The target was a bacterial adenosylcobinamide kinase.

Target sequence: MGFVFVTGGARSGKSELAVRLGRESGSAVTFIATATAGDAEMEERIRGHRSGRPEHWSTVDAPLALLPAIAAVSTHDFLIVDCLTLWVSNLLESGQSAGEIRALAEGTADELARRRGVVVTNEVGLGIVPANELARTFRDVLGAVNSTFAARAERSLLMVAGRTVELKQA

Starting minibinder sequence: RAFDFIAYFDRDGDGRLDEDELDDFIEAMERFEDIIADLLRRARALADDGDDDDEARERAEAYLRVARWYAREQEEQYDEFVARNQ

Predicted starting complex, target first:
Amino acid sequence: MGFVFVTGGARSGKSELAVRLGRESGSAVTFIATATAGDAEMEERIRGHRSGRPEHWSTVDAPLALLPAIAAVSTHDFLIVDCLTLWVSNLLESGQSAGEIRALAEGTADELARRRGVVVTNEVGLGIVPANELARTFRDVLGAVNSTFAARAERSLLMVAGRTVELKQA
Amino acid sequence: RAFDFIAYFDRDGDGRLDEDELDDFIEAMERFEDIIADLLRRARALADDGDDDDEARERAEAYLRVARWYAREQEEQYDEFVARNQ
């Protein structure tokens, strides 16, 4: 049991890696999407394609309610959570406090640690502090959420230009 | 934005669950109840720490708010299920 934590920059190949891990799992796969309908539509236009996931996989849309969605899915399924970045953004937009988002993240990561799966996110905190308060709040909260999931992951992978680097636990 | 457990398991959309769907729904609701109980245990552990830590107190309150939110959502799901099967 356990999940893989996948981080990296935009267009780094994170979603493709998550799909590959799902195919290789040998299990039924449920894809849990945190994108809203508008976000998913915009992503398709920008990238010009979907991740290439098999049509027979179950898909669950959970832009806010990630933890209940995980509870609903069979414990035998391999889970793909794509992604924490949008999940945190959605929670902030809905009015959740940083403390509430951290509590949700800890509960979700602990539940995923009892499952087989992969969670996708964006890397943050590697440079210049954002100029405005909202961007800084998002960066700080997402960074804390990423740390929470990474601490509970079986493996952590950094995607760079379609290649992976395995990160060791601190 | 509650997650709609009944709709998730209701394959034909008629608002009723067949026997297998019902079993799956009950198992999911039990897993959700365990998750809620765990959030409450974390809140109690932070509150019982005994240290003079404002951050621990704030975190305990955040866990409580999340747990209460989900407990209400679970209760509403059970109430809806009961109402449809009367």

Every structure below was computed, and the effect of each mutation was inferred from those predictions rather than measured.

The first design combined Arg1Lys and Phe3Asp in the binder's N-terminal loop. Arg1 had rested on target Leu64, and Phe3 on target Val60, Pro68, Ala69 and Ala72. It scored far below the starting sequence, which remained the incumbent, or best design so far. No reliable binding mode emerged. A carboxylate is a poor substitute for a ring on such a nonpolar patch, making Phe3Asp the likelier cause.

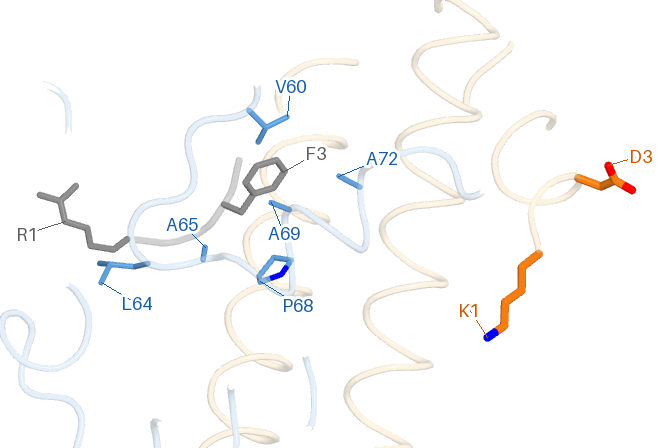
Arg1Lys and Phe3Asp overlaid on the earlier pose near target Leu64, Pro68 and Ala72, with old side chains gray, new ones orange and target residues blue. Here and below, any dashes link polar atoms that lie close in one sampled model; a bond that most other predictions lack is treated as absent in the text.

The second design paired Phe3Leu with Phe32Tyr in helix 2 and Arg65Ser and Val66Pro in helix 3. Phe32 had touched target Pro68 and Ala71, Arg65 had formed a salt bridge with target Glu100, and Val66 had met target Glu100 and Leu104. The predicted effect was strongly negative, and the binder could not be placed with confidence. Proline lacks the amide hydrogen that a helix needs, so Val66Pro may have distorted helix 3, although any of the four could have contributed.

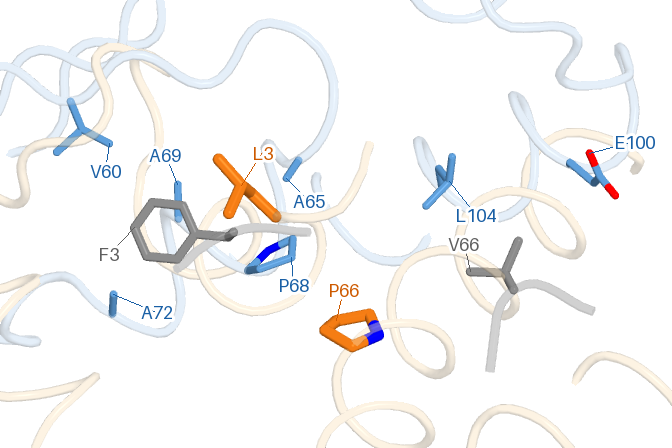
Phe3Leu and Val66Pro overlaid on the earlier pose, with target Val60, Pro68, Glu100 and Leu104.

Ala28Val and Val66Phe enlarged two nonpolar side chains, the first lying against target Ala72 from helix 2 and the second against target Glu100 and Leu104. Together they were predicted to be highly deleterious. With no dependable pose to inspect, crowding at either site was only a plausible explanation.

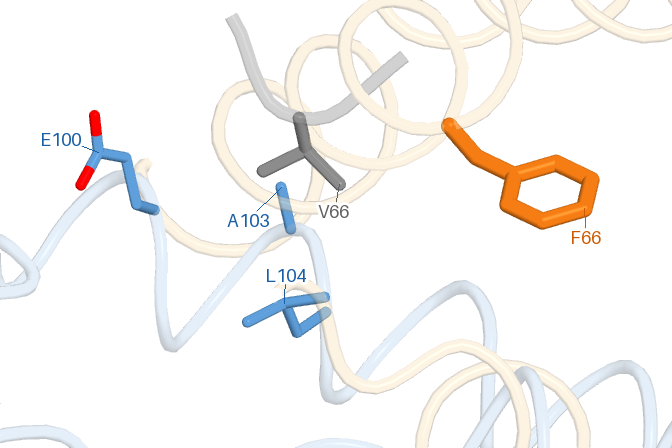
Val66Phe overlaid on the earlier pose beside target Glu100, Ala103 and Leu104.

Arg31Leu, Ile35Val, Leu39Ile and Arg42Lys all fell in helix 2. Arg31 had hydrogen-bonded to the target backbone at Ala71 and Ala72, and Ile35 had contacted target Leu67, Ala71 and Glu111. Leu39 had only grazed target Ala103, while Arg42 had paired with target Asp110. This design scored far below the incumbent and gave no trustworthy complex. A leucine side chain cannot donate hydrogen bonds, so the loss of Arg31 was one reasonable suspect.

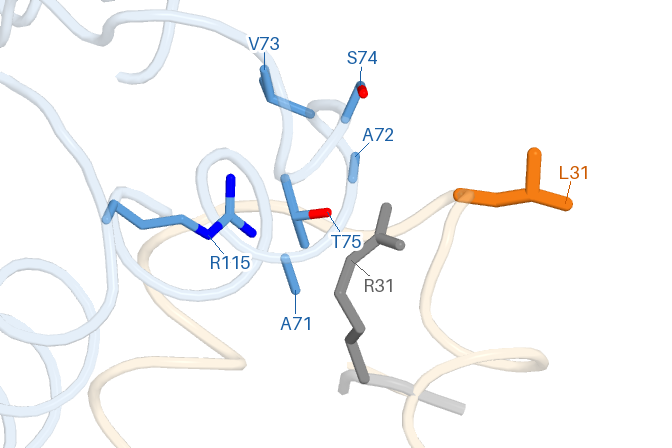
Arg31Leu overlaid on the earlier pose near target Ala71, Ala72, Thr75 and Arg115.

The next design carried Arg31Lys and Tyr63Arg. Arg31 had made its backbone bonds close to the like charge of target Arg115; Tyr63, in helix 3, had lain on target Ala103 and hydrogen-bonded to target Glu106. The predicted effect was negative. Lys31 lost the backbone bonds yet stayed near Arg115. Arg63 formed a salt bridge with Glu106 but left Ala103, and binder Arg59 lost its own bridge to Glu106. The new ion pair thus appeared merely to replace an old one while other contacts were given up.

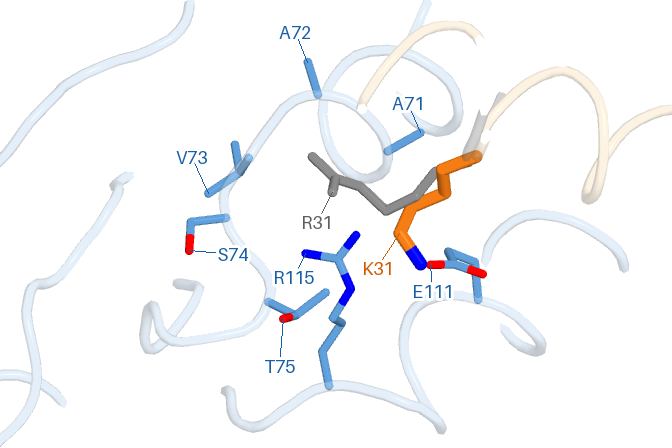
Arg31Lys near target Ala71, Ala72, Thr75 and Arg115.

Ala37Glu, Leu39Phe, Tyr63His and Arg65Lys were then tested together. Ala37, in helix 2, had made no lasting target contact and Leu39 very little, whereas Tyr63 and Arg65 had engaged target Glu106 and Glu100, respectively. The design scored far above the incumbent and replaced it, carrying all four mutations forward. Phe39 reached target Leu67, Ala103, Leu104 and Gly107. Because glycine and alanine leave room on a helix surface, the ring probably filled a space that leucine had left open. His63 preserved the tyrosine's contacts, Lys65 only brushed Glu100, and Glu37 stayed clear of the target. Elsewhere, binder Trp69 gained contact with target Gln96. Phe39 offered the clearest explanation, although its effect was not isolated.

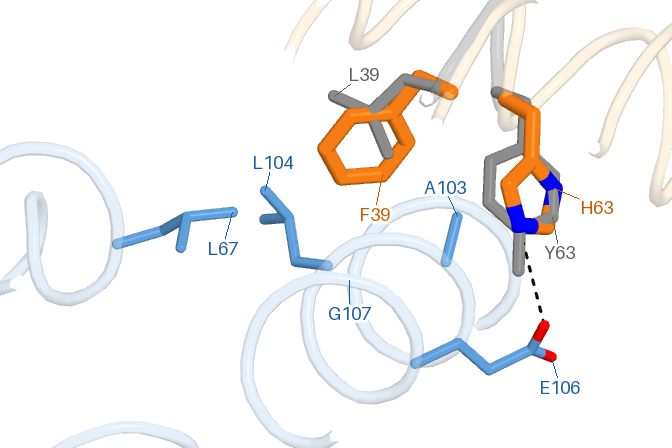
Leu39Phe and Tyr63His with target Leu67, Ala103, Leu104, Glu106 and Gly107.

Phe3Tyr and Tyr70His changed two aromatic residues. Phe3 had covered the target patch around Pro68 and Ala72, and Tyr70, in helix 3, had touched target Leu67, Pro68 and Leu104. The pair was predicted to be strongly deleterious. Tyr3 made no stable contact, His70 retained only Pro68, and binder Phe5, Tyr8 and Phe9 in helix 1 all left target Ala72. More polar rings seemed ill suited to these nonpolar surfaces.

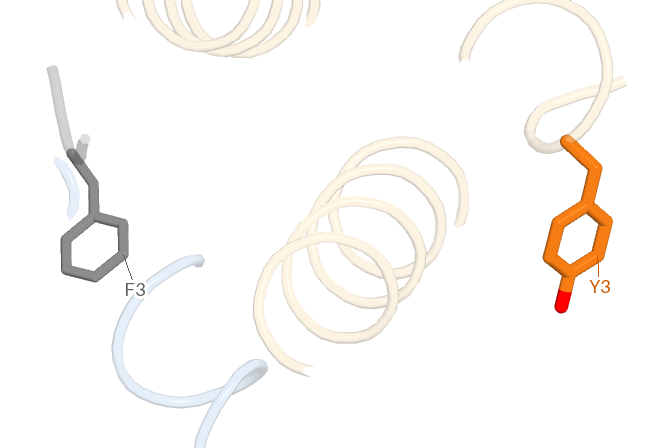
Phe3Tyr, with the earlier binder superposed on the new pose and no target residue near enough to draw.

Another design joined Phe3Ile, Arg42Thr, Ala62Arg and Val66Phe. Besides replacing the loop's ring, these altered the partners of target Asp110, Gly99 and Leu104, respectively. It fell far below the incumbent, with no credible pose. Threonine could not preserve the Asp110 salt bridge, and the two larger residues may have crowded helix 3 against the target, but the causes could not be separated.

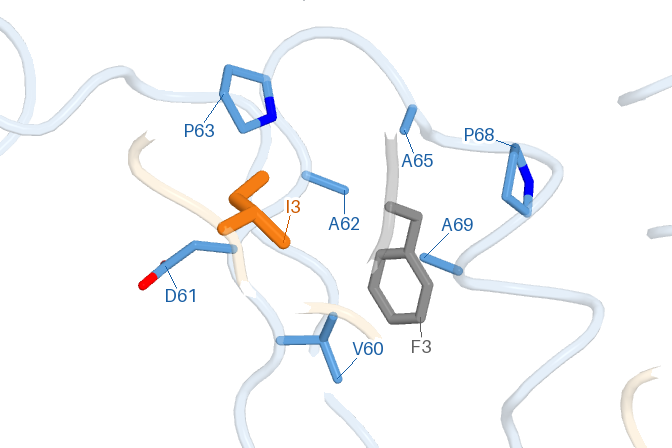
Phe3Ile overlaid on the earlier pose near target Val60, Pro63, Pro68 and Ala69.

Ala28Ser added a hydroxyl to the residue facing target Ala72, and Lys65Glu reversed a charge at the edge of target Glu100. The predicted effect was strongly negative, and the binder's placement was uncertain. Repulsion between the glutamates, or the cost of burying a polar group against alanine, could have been responsible.

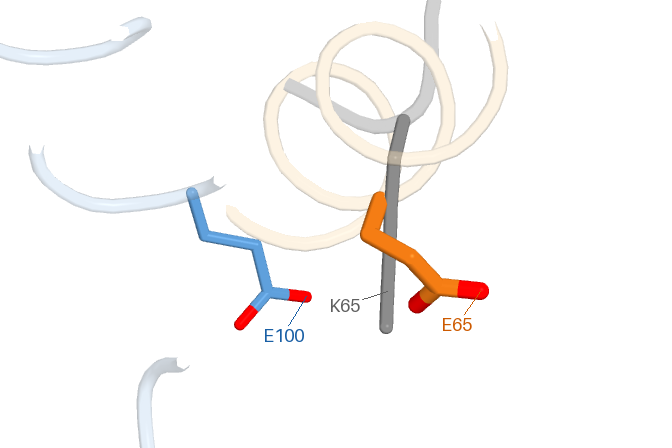
Lys65Glu and target Glu100.

Phe3His, Arg31Lys, Phe39Tyr and Arg59Lys came next. The two phenylalanines had occupied nonpolar target patches, Arg31 had bonded to the target backbone, and Arg59, in helix 3, had paired with target Glu106. This combination scored far below the incumbent. His3 and Lys59 made no persistent contacts, and Lys31 only touched target Ala71. Tyr39 hydrogen-bonded to the target backbone at Ala103, Leu104 and Gly107, but no longer packed against Leu67 or Leu104. Its new bonds apparently could not offset the losses, which included several contacts with target Ala72.

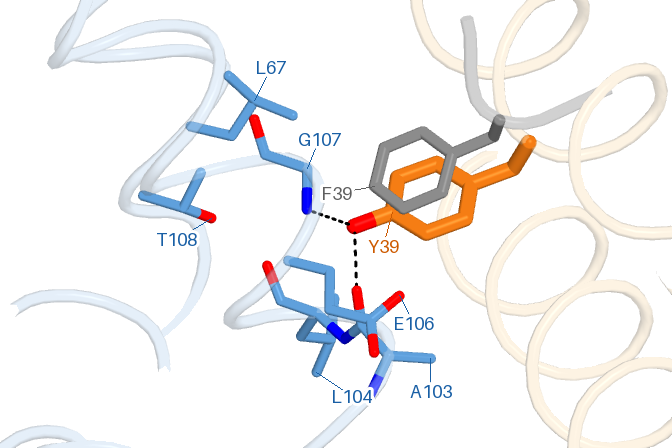
Phe39Tyr with target Leu67, Ala103, Leu104 and Gly107.

Ala28Leu enlarged the residue beside target Ala72, while Phe39Asn put a small amide in place of the ring between target Leu67 and Gly107. They were predicted to be highly deleterious and yielded no reliable complex. Asparagine would have filled little of the ring's space. Valine, serine and leucine at binder position 28 had now all appeared in poor designs, suggesting a snug, nonpolar site, though none was tested alone.

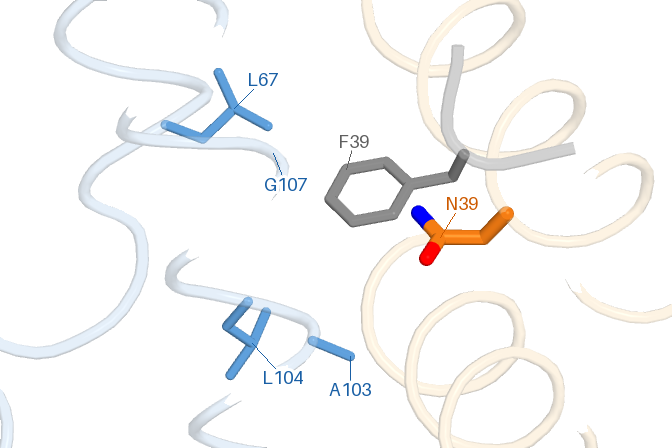
Phe39Asn with target Leu67, Ala103, Leu104 and Gly107.

Phe3Glu and Phe9Asn replaced two rings that had both touched target Ala72. The design scored far below the incumbent. Neither new residue held on to the target, the binder shifted, and its Phe5 and Tyr8 also lost contacts. The N-terminal aromatic residues therefore seemed to act as a cluster that positioned this end of the binder.

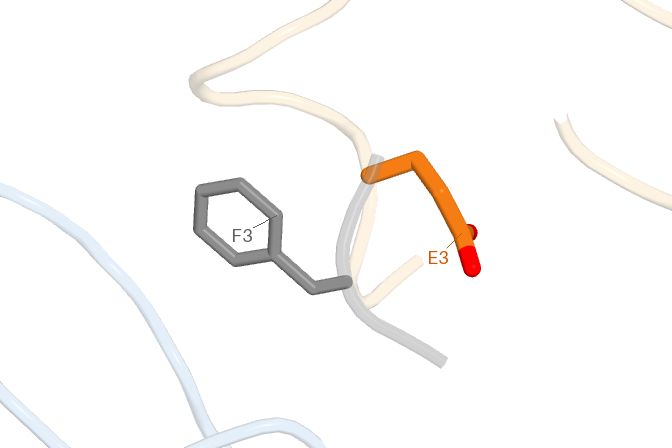
Phe3Glu, with the earlier binder superposed on the new pose and no target residue within drawing range.

Ile35Val was combined with three reversions, Phe39Leu, His63Tyr and Lys65Arg. Ile35 and Phe39 had shared target Leu67, His63 had bonded to target Glu106, and Lys65 had skimmed target Glu100. The predicted effect was strongly negative. Val35 lost target Ala71, and Leu39 made only glancing contacts, whereas Tyr63 kept the hydrogen bond and Arg65 restored the salt bridge. The result suggested that nonpolar bulk on helix 2 mattered more than an extra ion pair.

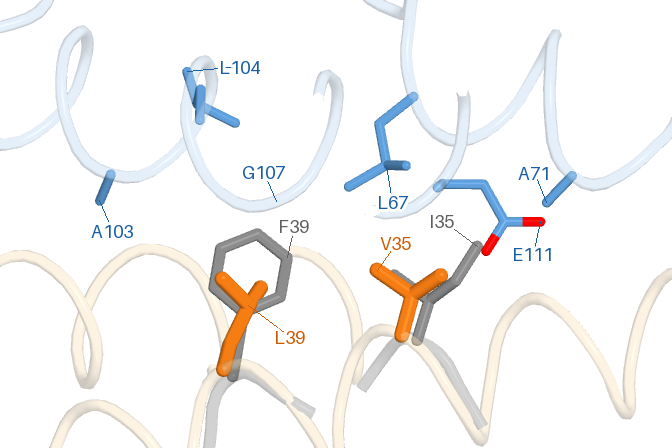
Ile35Val and Phe39Leu with target Leu67, Ala71, Ala103, Gly107 and Glu111.

Asp38Glu lengthened a helix 2 residue that had formed a salt bridge with target Arg114, and Ala62Glu added charge to a helix 3 residue lying on target Gly99. The pair scored far below the incumbent. Glu38 lost the bridge despite keeping its charge. Glu62 still touched Gly99, but nearby target Glu100 may have repelled it. Binder Phe3 and Tyr8 also lost contacts, a distant change that the local chemistry did not explain.

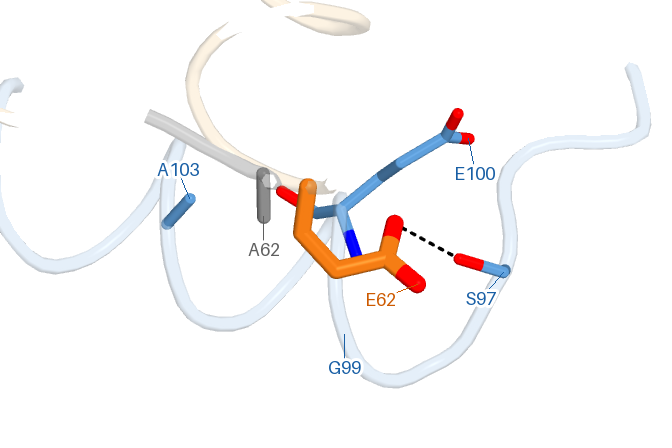
Ala62Glu near target Ser97, Gly99, Glu100 and Ala103.

Ile35Arg replaced the residue that had met target Leu67, Ala71 and Glu111, and Glu73Trp replaced a helix 3 residue that had scarcely reached target Pro68. These mutations were predicted to be strongly deleterious. Trp73 settled on Pro68, and Arg35 formed a salt bridge with Glu111, but it also lost Ala71 and approached target Arg114. Binder Arg31 lost its backbone bond to target Ala72. Repulsion and poorer fit may have outweighed the added contacts.

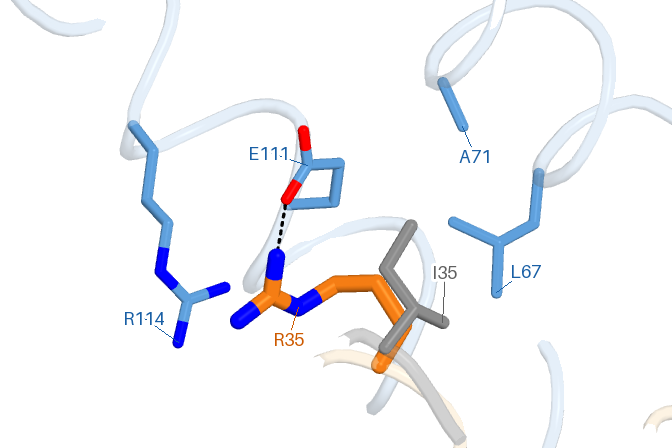
Ile35Arg with target Leu67, Ala71, Glu111 and Arg114.

Trp69Arg and Glu73Asn both lay in helix 3, where Trp69 had rested against target Gln96 and Glu100, and Glu73 had just reached target Pro68. The design scored above the incumbent, and both mutations were retained. Arg69 hydrogen-bonded to Gln96 and formed a salt bridge with Glu100, while Asn73 made no lasting contact. Arginine probably complemented this polar, acidic edge better than tryptophan, although removing the negative charge of Glu73 may also have helped.

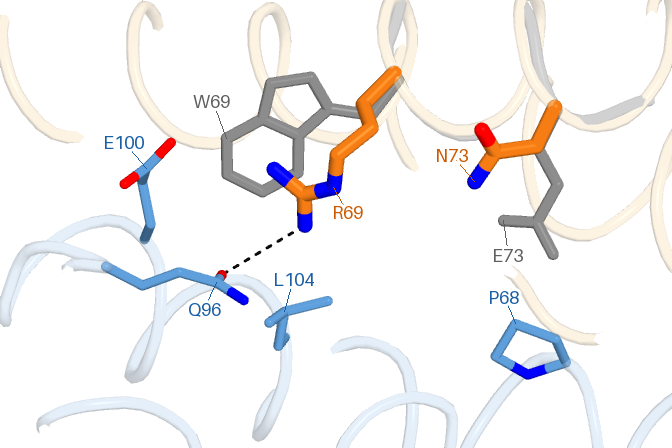
Trp69Arg and Glu73Asn with target Pro68, Gln96, Glu100 and Leu104.

Glu30Asp shortened a helix 2 residue with no stable target contact, and Val66Ile enlarged one touching target Leu104. The pair was predicted to be neutral, so the incumbent stood. Ile66 added contact with target Ala103, but binder Phe39 lost Leu104 and binder Arg69 lost its bond to target Gln96. These changes may have canceled out.

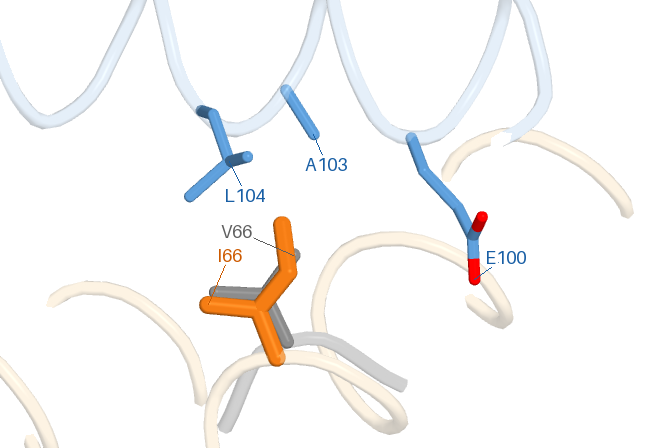
Val66Ile with target Glu100, Ala103 and Leu104.

The best design overall thus carried Ala37Glu, Leu39Phe, Tyr63His, Arg65Lys, Trp69Arg and Glu73Asn. It scored far above the start and had a confidently predicted interface.

Final sequence: RAFDFIAYFDRDGDGRLDEDELDDFIEAMERFEDIIEDFLRRARALADDGDDDDEARERAEAHLKVARRYARNQEEQYDEFVARNQ

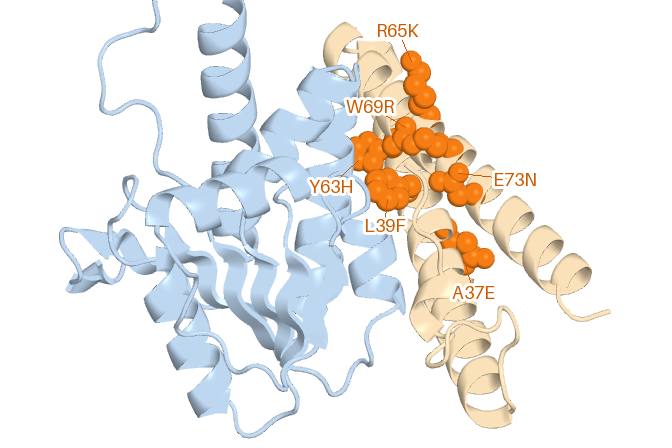
The final complex, with the target pale blue, the binder pale orange and the mutated side chains as orange spheres.

For this target, the predictions favored nonpolar coverage of two neighboring helices, bordered by well-placed polar contacts. Binder Phe3, Phe5, Tyr8, Phe9 and Phe32 covered the target surface around Val60, Pro68 and Ala72, alongside the small Ala28. Binder Ile35, Phe39, Val66 and Tyr70 covered the region around target Leu67 and Leu104. At the border, the favored arrangement had binder Arg31 bonding to the target backbone, Asp38 pairing with target Arg114, and Arg42, Arg59 and Arg69 pairing with target Asp110, Glu106 and Glu100, respectively. Binder His63 added a hydrogen bond to target Glu106.

The predictions disfavored designs that replaced Phe3, Ala28 or Arg31, put smaller or more polar residues at binder positions 35, 39 or 70, placed proline or phenylalanine at binder position 66, or brought acidic side chains near target Glu100. Since mutations always came in groups, these preferences remained inferences, but new salt bridges and hydrogen bonds repeatedly failed to make up for lost nonpolar packing.